# Side chains at a minibinder interface with a DUF317 protein

The target is a DUF317 domain-containing protein from the Terrabacteria group.

Target sequence: MTGRFATARWAVVEDLGEGRWRLAITDEADDELGSFGLGVEGPWDPDVEPHVAFVLTQVGLALRGRRPWRDDELGAHRAPVLPLG

Starting binder: MSERYRFEFTLEELEVLMRALQEYREYMRRNPNVSPEEKEIYIRVRREVYGQFPDGEVDYVERKLQQ

All structures and outcomes here are computed rather than measured, so every statement about binding is a prediction from a modeled interface.

## Helix 1 and its companion helices

Q: What comes of combining R25→K and R29→E in the binder's helix 1 with E57→L in helix 3?

A: The variant ranks worse, so the start remains the parent, the design on which the next step builds. Neither can be placed reliably on the target, leaving no contacts to explain the difference.

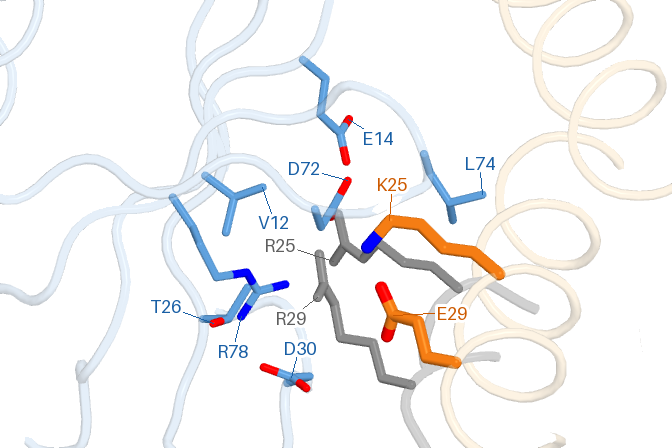
R25→K and R29→E near target V12, E14, T26, D30, D72, L74 and R78, with old side chains gray, new ones orange and target residues blue. These views use one predicted model apiece and draw its polar contacts as dashes; the text goes by what most predictions agree on, which may be fewer bonds.

Q: How does a charge reversal in helix 1, E26→K, fare?

A: Predicted binding is far stronger, and this becomes the parent. The binder now adopts a defined pose, with K26 resting against target D30 and forming a salt bridge to D31. Glutamate was probably repelled by this acidic loop.

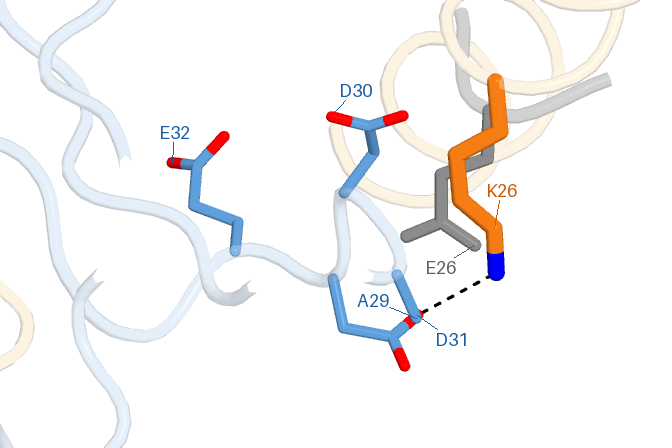
E26→K beside target A29, D30, D31 and E32.

Q: What about an aromatic ring there, K26→Y?

A: Computed binding goes down sharply. Tyrosine lies against target A29 and D30, but the bridge to D31 disappears, as does binder R30's hydrogen bond to the target A29 backbone. Contact alone seems a poor replacement for charge.

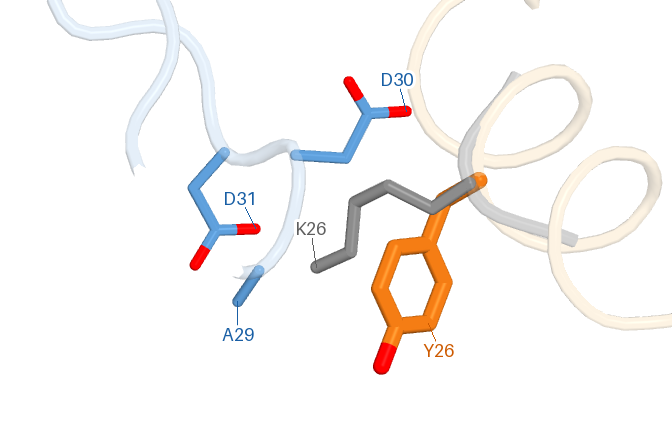
K26→Y with target A29, D30 and D31.

Q: Suppose each helix takes a substitution: K26→I, R46→E and V61→L?

A: The predicted loss is large, and the pose becomes uncertain. The parent's K26 pairs with target D31 and its R46 with target E14, while V61 has no lasting target contact. Removing both positive charges is a plausible cause, though the effects cannot be separated.

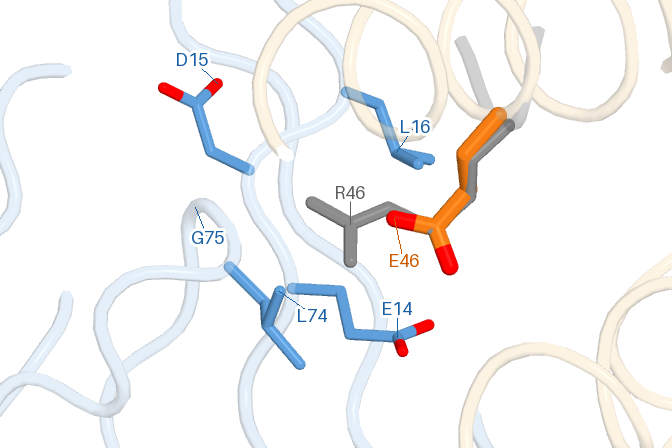
R46→E, overlaid on the parent's pose, with target E14, D15, L16, L74 and G75.

Q: In helix 2, what does K39→I do?

A: Predicted binding is weaker. Isoleucine keeps lysine's contact with target L74 but cannot pair with target E73, suggesting that the charge contributes.

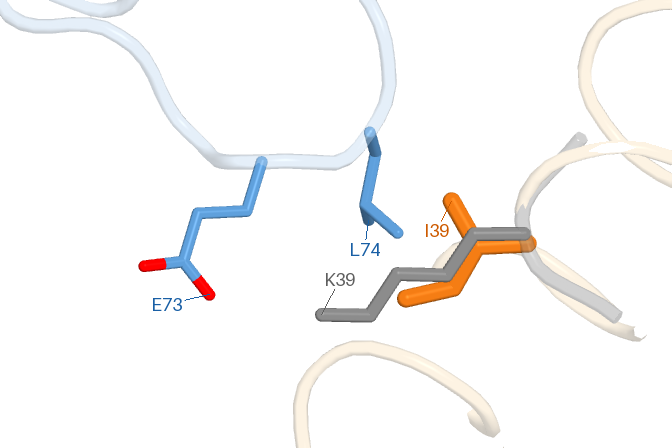
K39→I next to target E73 and L74.

Q: Does lengthening an acid in helix 3, D55→E, matter?

A: It is predicted to be neutral, and the parent keeps D55. The side chain goes from grazing target R20 and G37 to grazing L38 and G39, while binder Q66 gains a hydrogen bond to target R4.

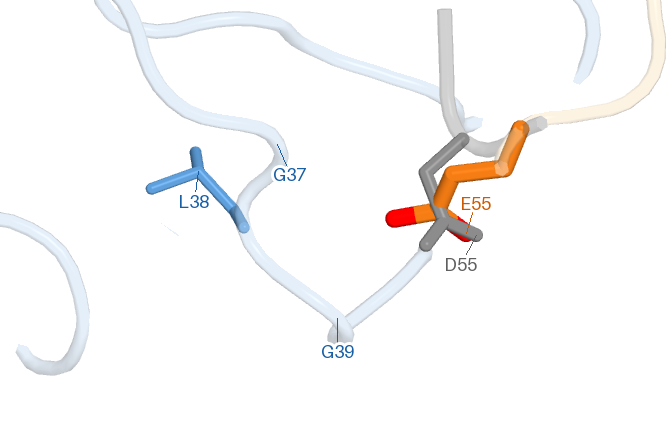
D55→E alongside target G37, L38 and G39.

## The basic side chains of helices 1 and 2

Q: How does K26→R compare with the parent?

A: It ranks worse. Arginine retains the contact with target D30 and the bridge to D31, and adds a hydrogen bond to the target A29 backbone. Binder R25, D55 and D59 also gain interactions, so the contacts do not explain the loss.

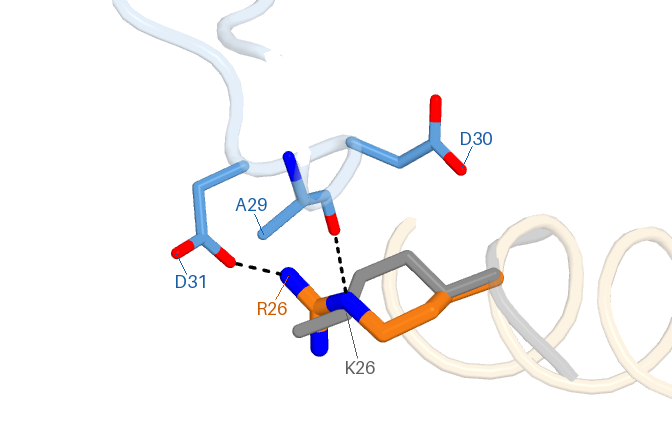
K26→R facing target A29, D30 and D31.

Q: And the opposite exchange one turn along, R29→K?

A: Computed binding goes down. Arginine bridges to target D30 and D72, whereas lysine merely touches D30 and remains near the target's positive R78. Binder R25 also loses its bridges to target E14 and E32, although helix 3 gains contacts. Arginine's broad charged tip may be better at spanning the acids.

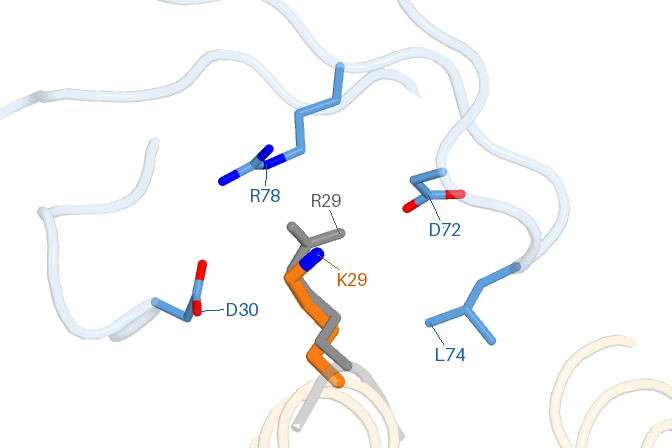
R29→K among target D30, D72, L74 and R78.

Q: What happens when K26→M and R29→Y join I43→L in helix 2?

A: The combination is predicted to be strongly deleterious, with no dependable pose. The new residues at 26 and 29 cannot form salt bridges, and leucine may alter how position 43 fits against target L74 and G75. This step isolates none of them.

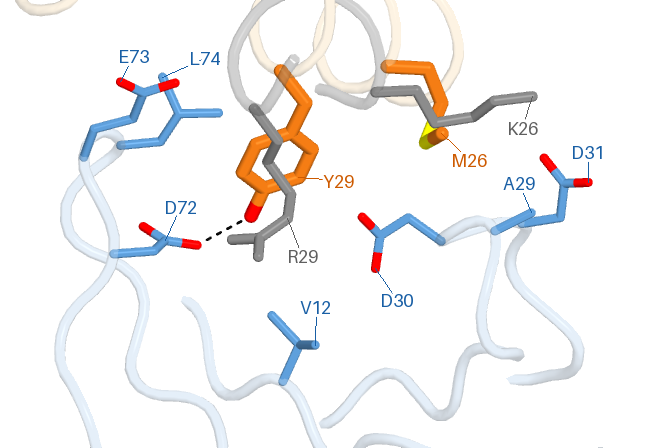
R29→Y and K26→M with target V12, A29, D30, D31, D72, E73 and L74.

Q: What is the effect of R46→H in helix 2?

A: Predicted binding is far weaker. Arginine forms a salt bridge with target E14 and hydrogen bonds to the backbones of target D15, L74 and G75. Histidine only touches and hydrogen-bonds to E14, while binder R25 shifts partners. A shorter, mostly neutral ring probably cannot sustain that network.

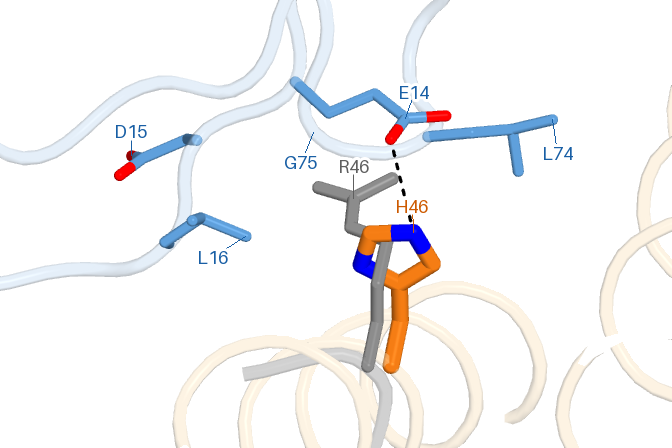
R46→H amid target E14, D15, L16, L74 and G75.

## Helix 2 and the loop leading into helix 3

Q: How does the binder's loop respond to F53→V?

A: Computed binding holds about level, and F53 stays. Phenylalanine only brushes target R20, while valine hydrogen-bonds to it through the backbone. The ring appears to contribute little.

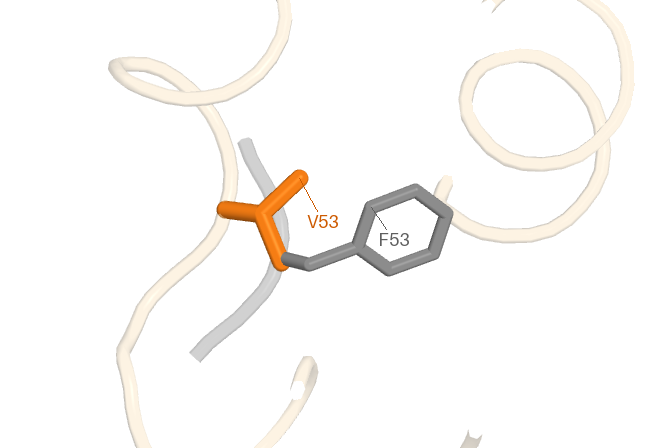
F53→V, with no target residue near enough to draw.

Q: What if K39→N, I43→Y and F53→Y come together?

A: The variant ranks far worse and cannot be positioned with confidence. Asparagine lacks the charge to pair with target E73, and Y43 may crowd target L74 and G75, but any of the substitutions could contribute.

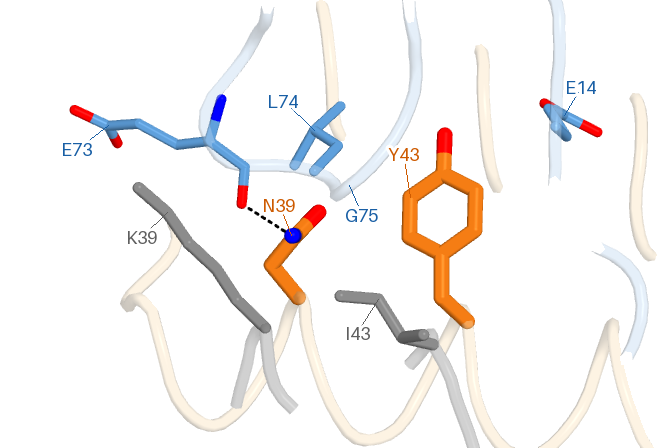
I43→Y and K39→N near target E14, E73, L74 and G75.

Q: What does a bulky ring in helix 3, E57→W, bring?

A: Predicted binding is essentially unchanged, and the substitution is not kept. Glutamate sits against target G37, whereas tryptophan finds no consistent partner, so that contact seems dispensable.

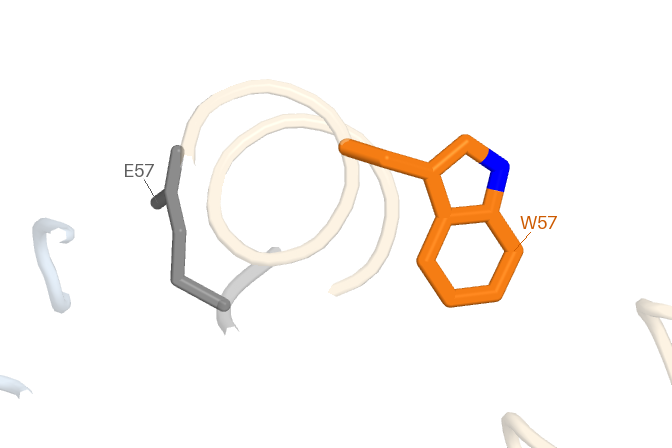
E57→W, with the old binder overlaid on the new pose and no target residue within drawing distance.

Q: Where does Y50→L in helix 2 leave the design?

A: It brings a predicted gain and becomes the parent. Leucine stays against target L16 but gives up tyrosine's packing and hydrogen bond with target R22. Binder D59 now bridges to R22, and binder D55 bridges to target R20 and touches G37. The smaller side chain may leave room for these charge pairs.

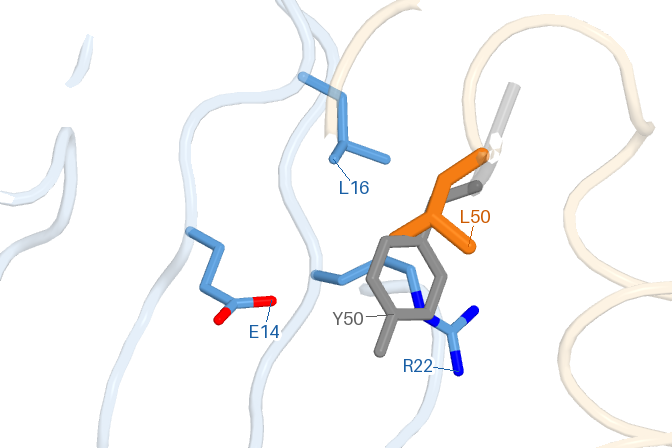
Y50→L beside target E14, L16 and R22.

## Helix 3 and the wider interface

Q: Further along helix 3, how does E62→H fare?

A: Computed binding drops steeply. Glutamate bridges to target R4, lies against G34 and S35, and hydrogen-bonds to the S35 backbone. Histidine holds none of these contacts, and the pose shifts, suggesting that E62 anchors this helix.

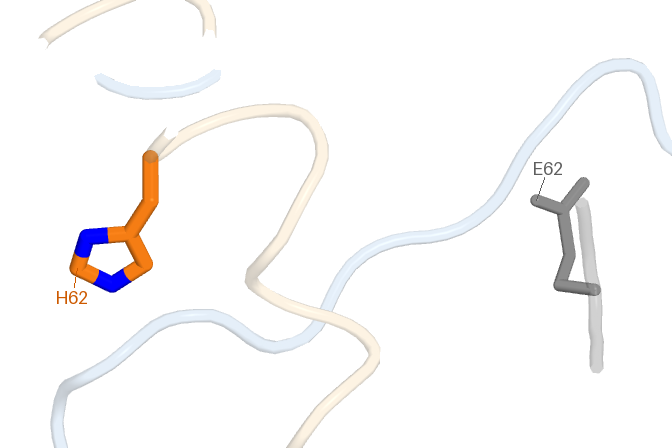
E62→H, with the old binder superposed on the new pose and no target residue close enough to show.

Q: What follows from exchanging an acid for an amide, D55→Q?

A: A large predicted loss follows. Glutamine still touches target G37 but loses the bridge to target R20. The bridges from binder D59 to target R22 and binder E62 to target R4 also vanish, so negative charge at 55 may help seat the whole helix.

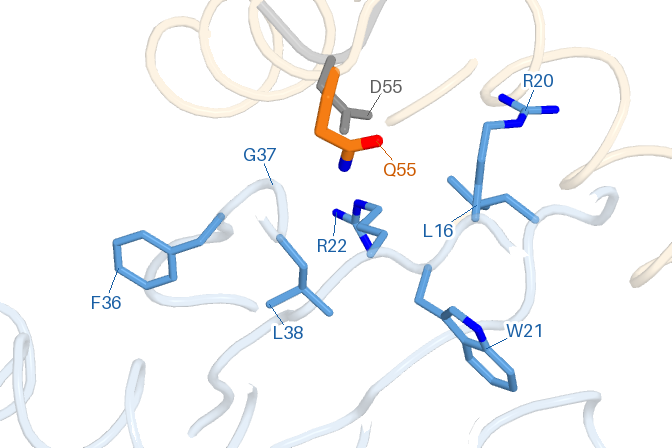
D55→Q with target L16, R20, W21, R22, F36, G37 and L38.

Q: Back in helix 2, what does K39→R change?

A: The variant ranks about the same, and lysine stays. Both residues bridge to target E73 and contact L74. Together with the isoleucine result, this suggests that charge matters more here than shape.

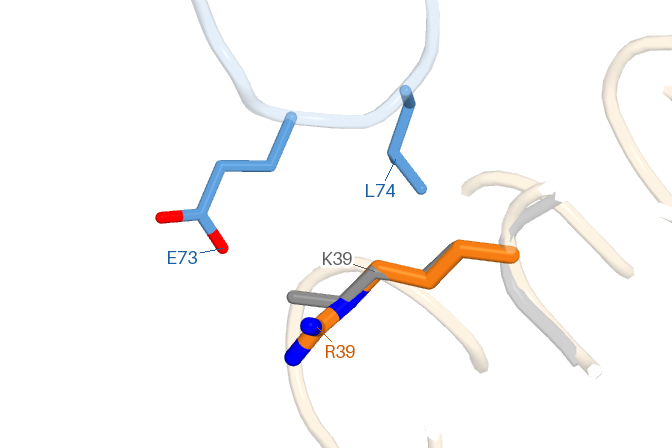
K39→R against target E73 and L74.

Q: How do M28→L in helix 1, P54→D in the loop and D55→E in helix 3 act together?

A: They are predicted to be beneficial, and all are carried forward. Position 28 still rests on target L74, and 54 still skims target R20. E55 keeps the contact with target G37 but trades the R20 bridge for hydrogen bonds to the target L38 and G39 backbones. D55→E alone was neutral in an earlier parent, so no single substitution can take the credit.

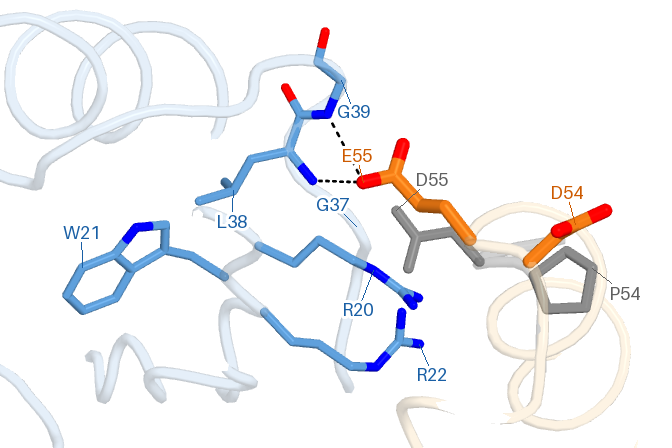
D55→E and P54→D near target R20, W21, R22, G37, L38 and G39.

Q: What about R25→E and L28→I in helix 1, with F53→Q in the loop?

A: Predicted binding is much weaker, and no reliable pose emerges. The parent's R25 bridges to target E14 and E32, which would likely repel glutamate. Changes to position 28's packing with target L74, or 53's backbone bond with target R20, could also contribute.

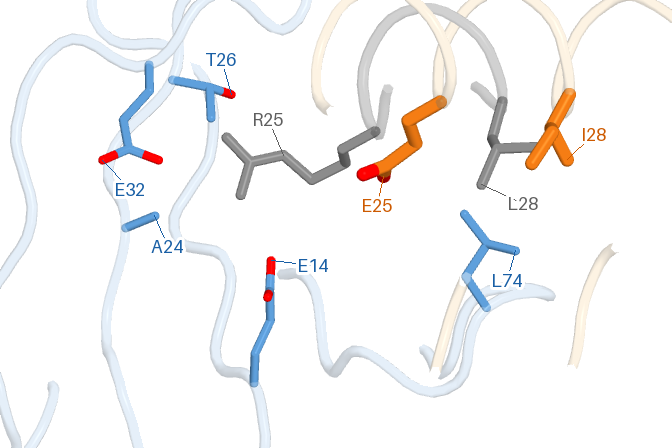
R25→E and L28→I with target E14, A24, T26, E32 and L74.

## The whole interface

The best design carries E26→K, M28→L, Y50→L, P54→D and D55→E, and ranks far better than the start.

Final binder: MSERYRFEFTLEELEVLMRALQEYRKYLRRNPNVSPEEKEIYIRVRREVLGQFDEGEVDYVERKLQQ

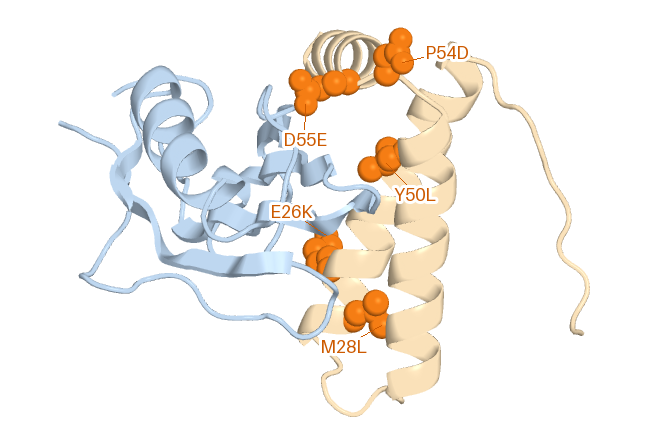
The final complex, with the target pale blue, the binder pale orange and side chains that differ from the start as orange spheres.

The predictions favor a binder whose first two helices present positive charge to the target's acids. That means lysine at 26 for target D31, arginine at 29 for D30 and D72, either base at 39 for E73, and arginine at 46 for E14 and nearby backbone. Binder R25 fits this pattern, though it is never changed alone.

Helix 3 is favored with the opposite charge: glutamate at 62 for target R4 and an acid at 55, accompanied by D59 facing target R22. For nonpolar contact, leucine at 50 is preferred over tyrosine against target L16, while binder L28 and I43 cover target L74. Positions 53 and 57 tolerate the single substitutions tried.

The predictions disfavor neutralizing or reversing the paired charges, and exchanging lysine and arginine at 26 or 29, where charge alone appears insufficient.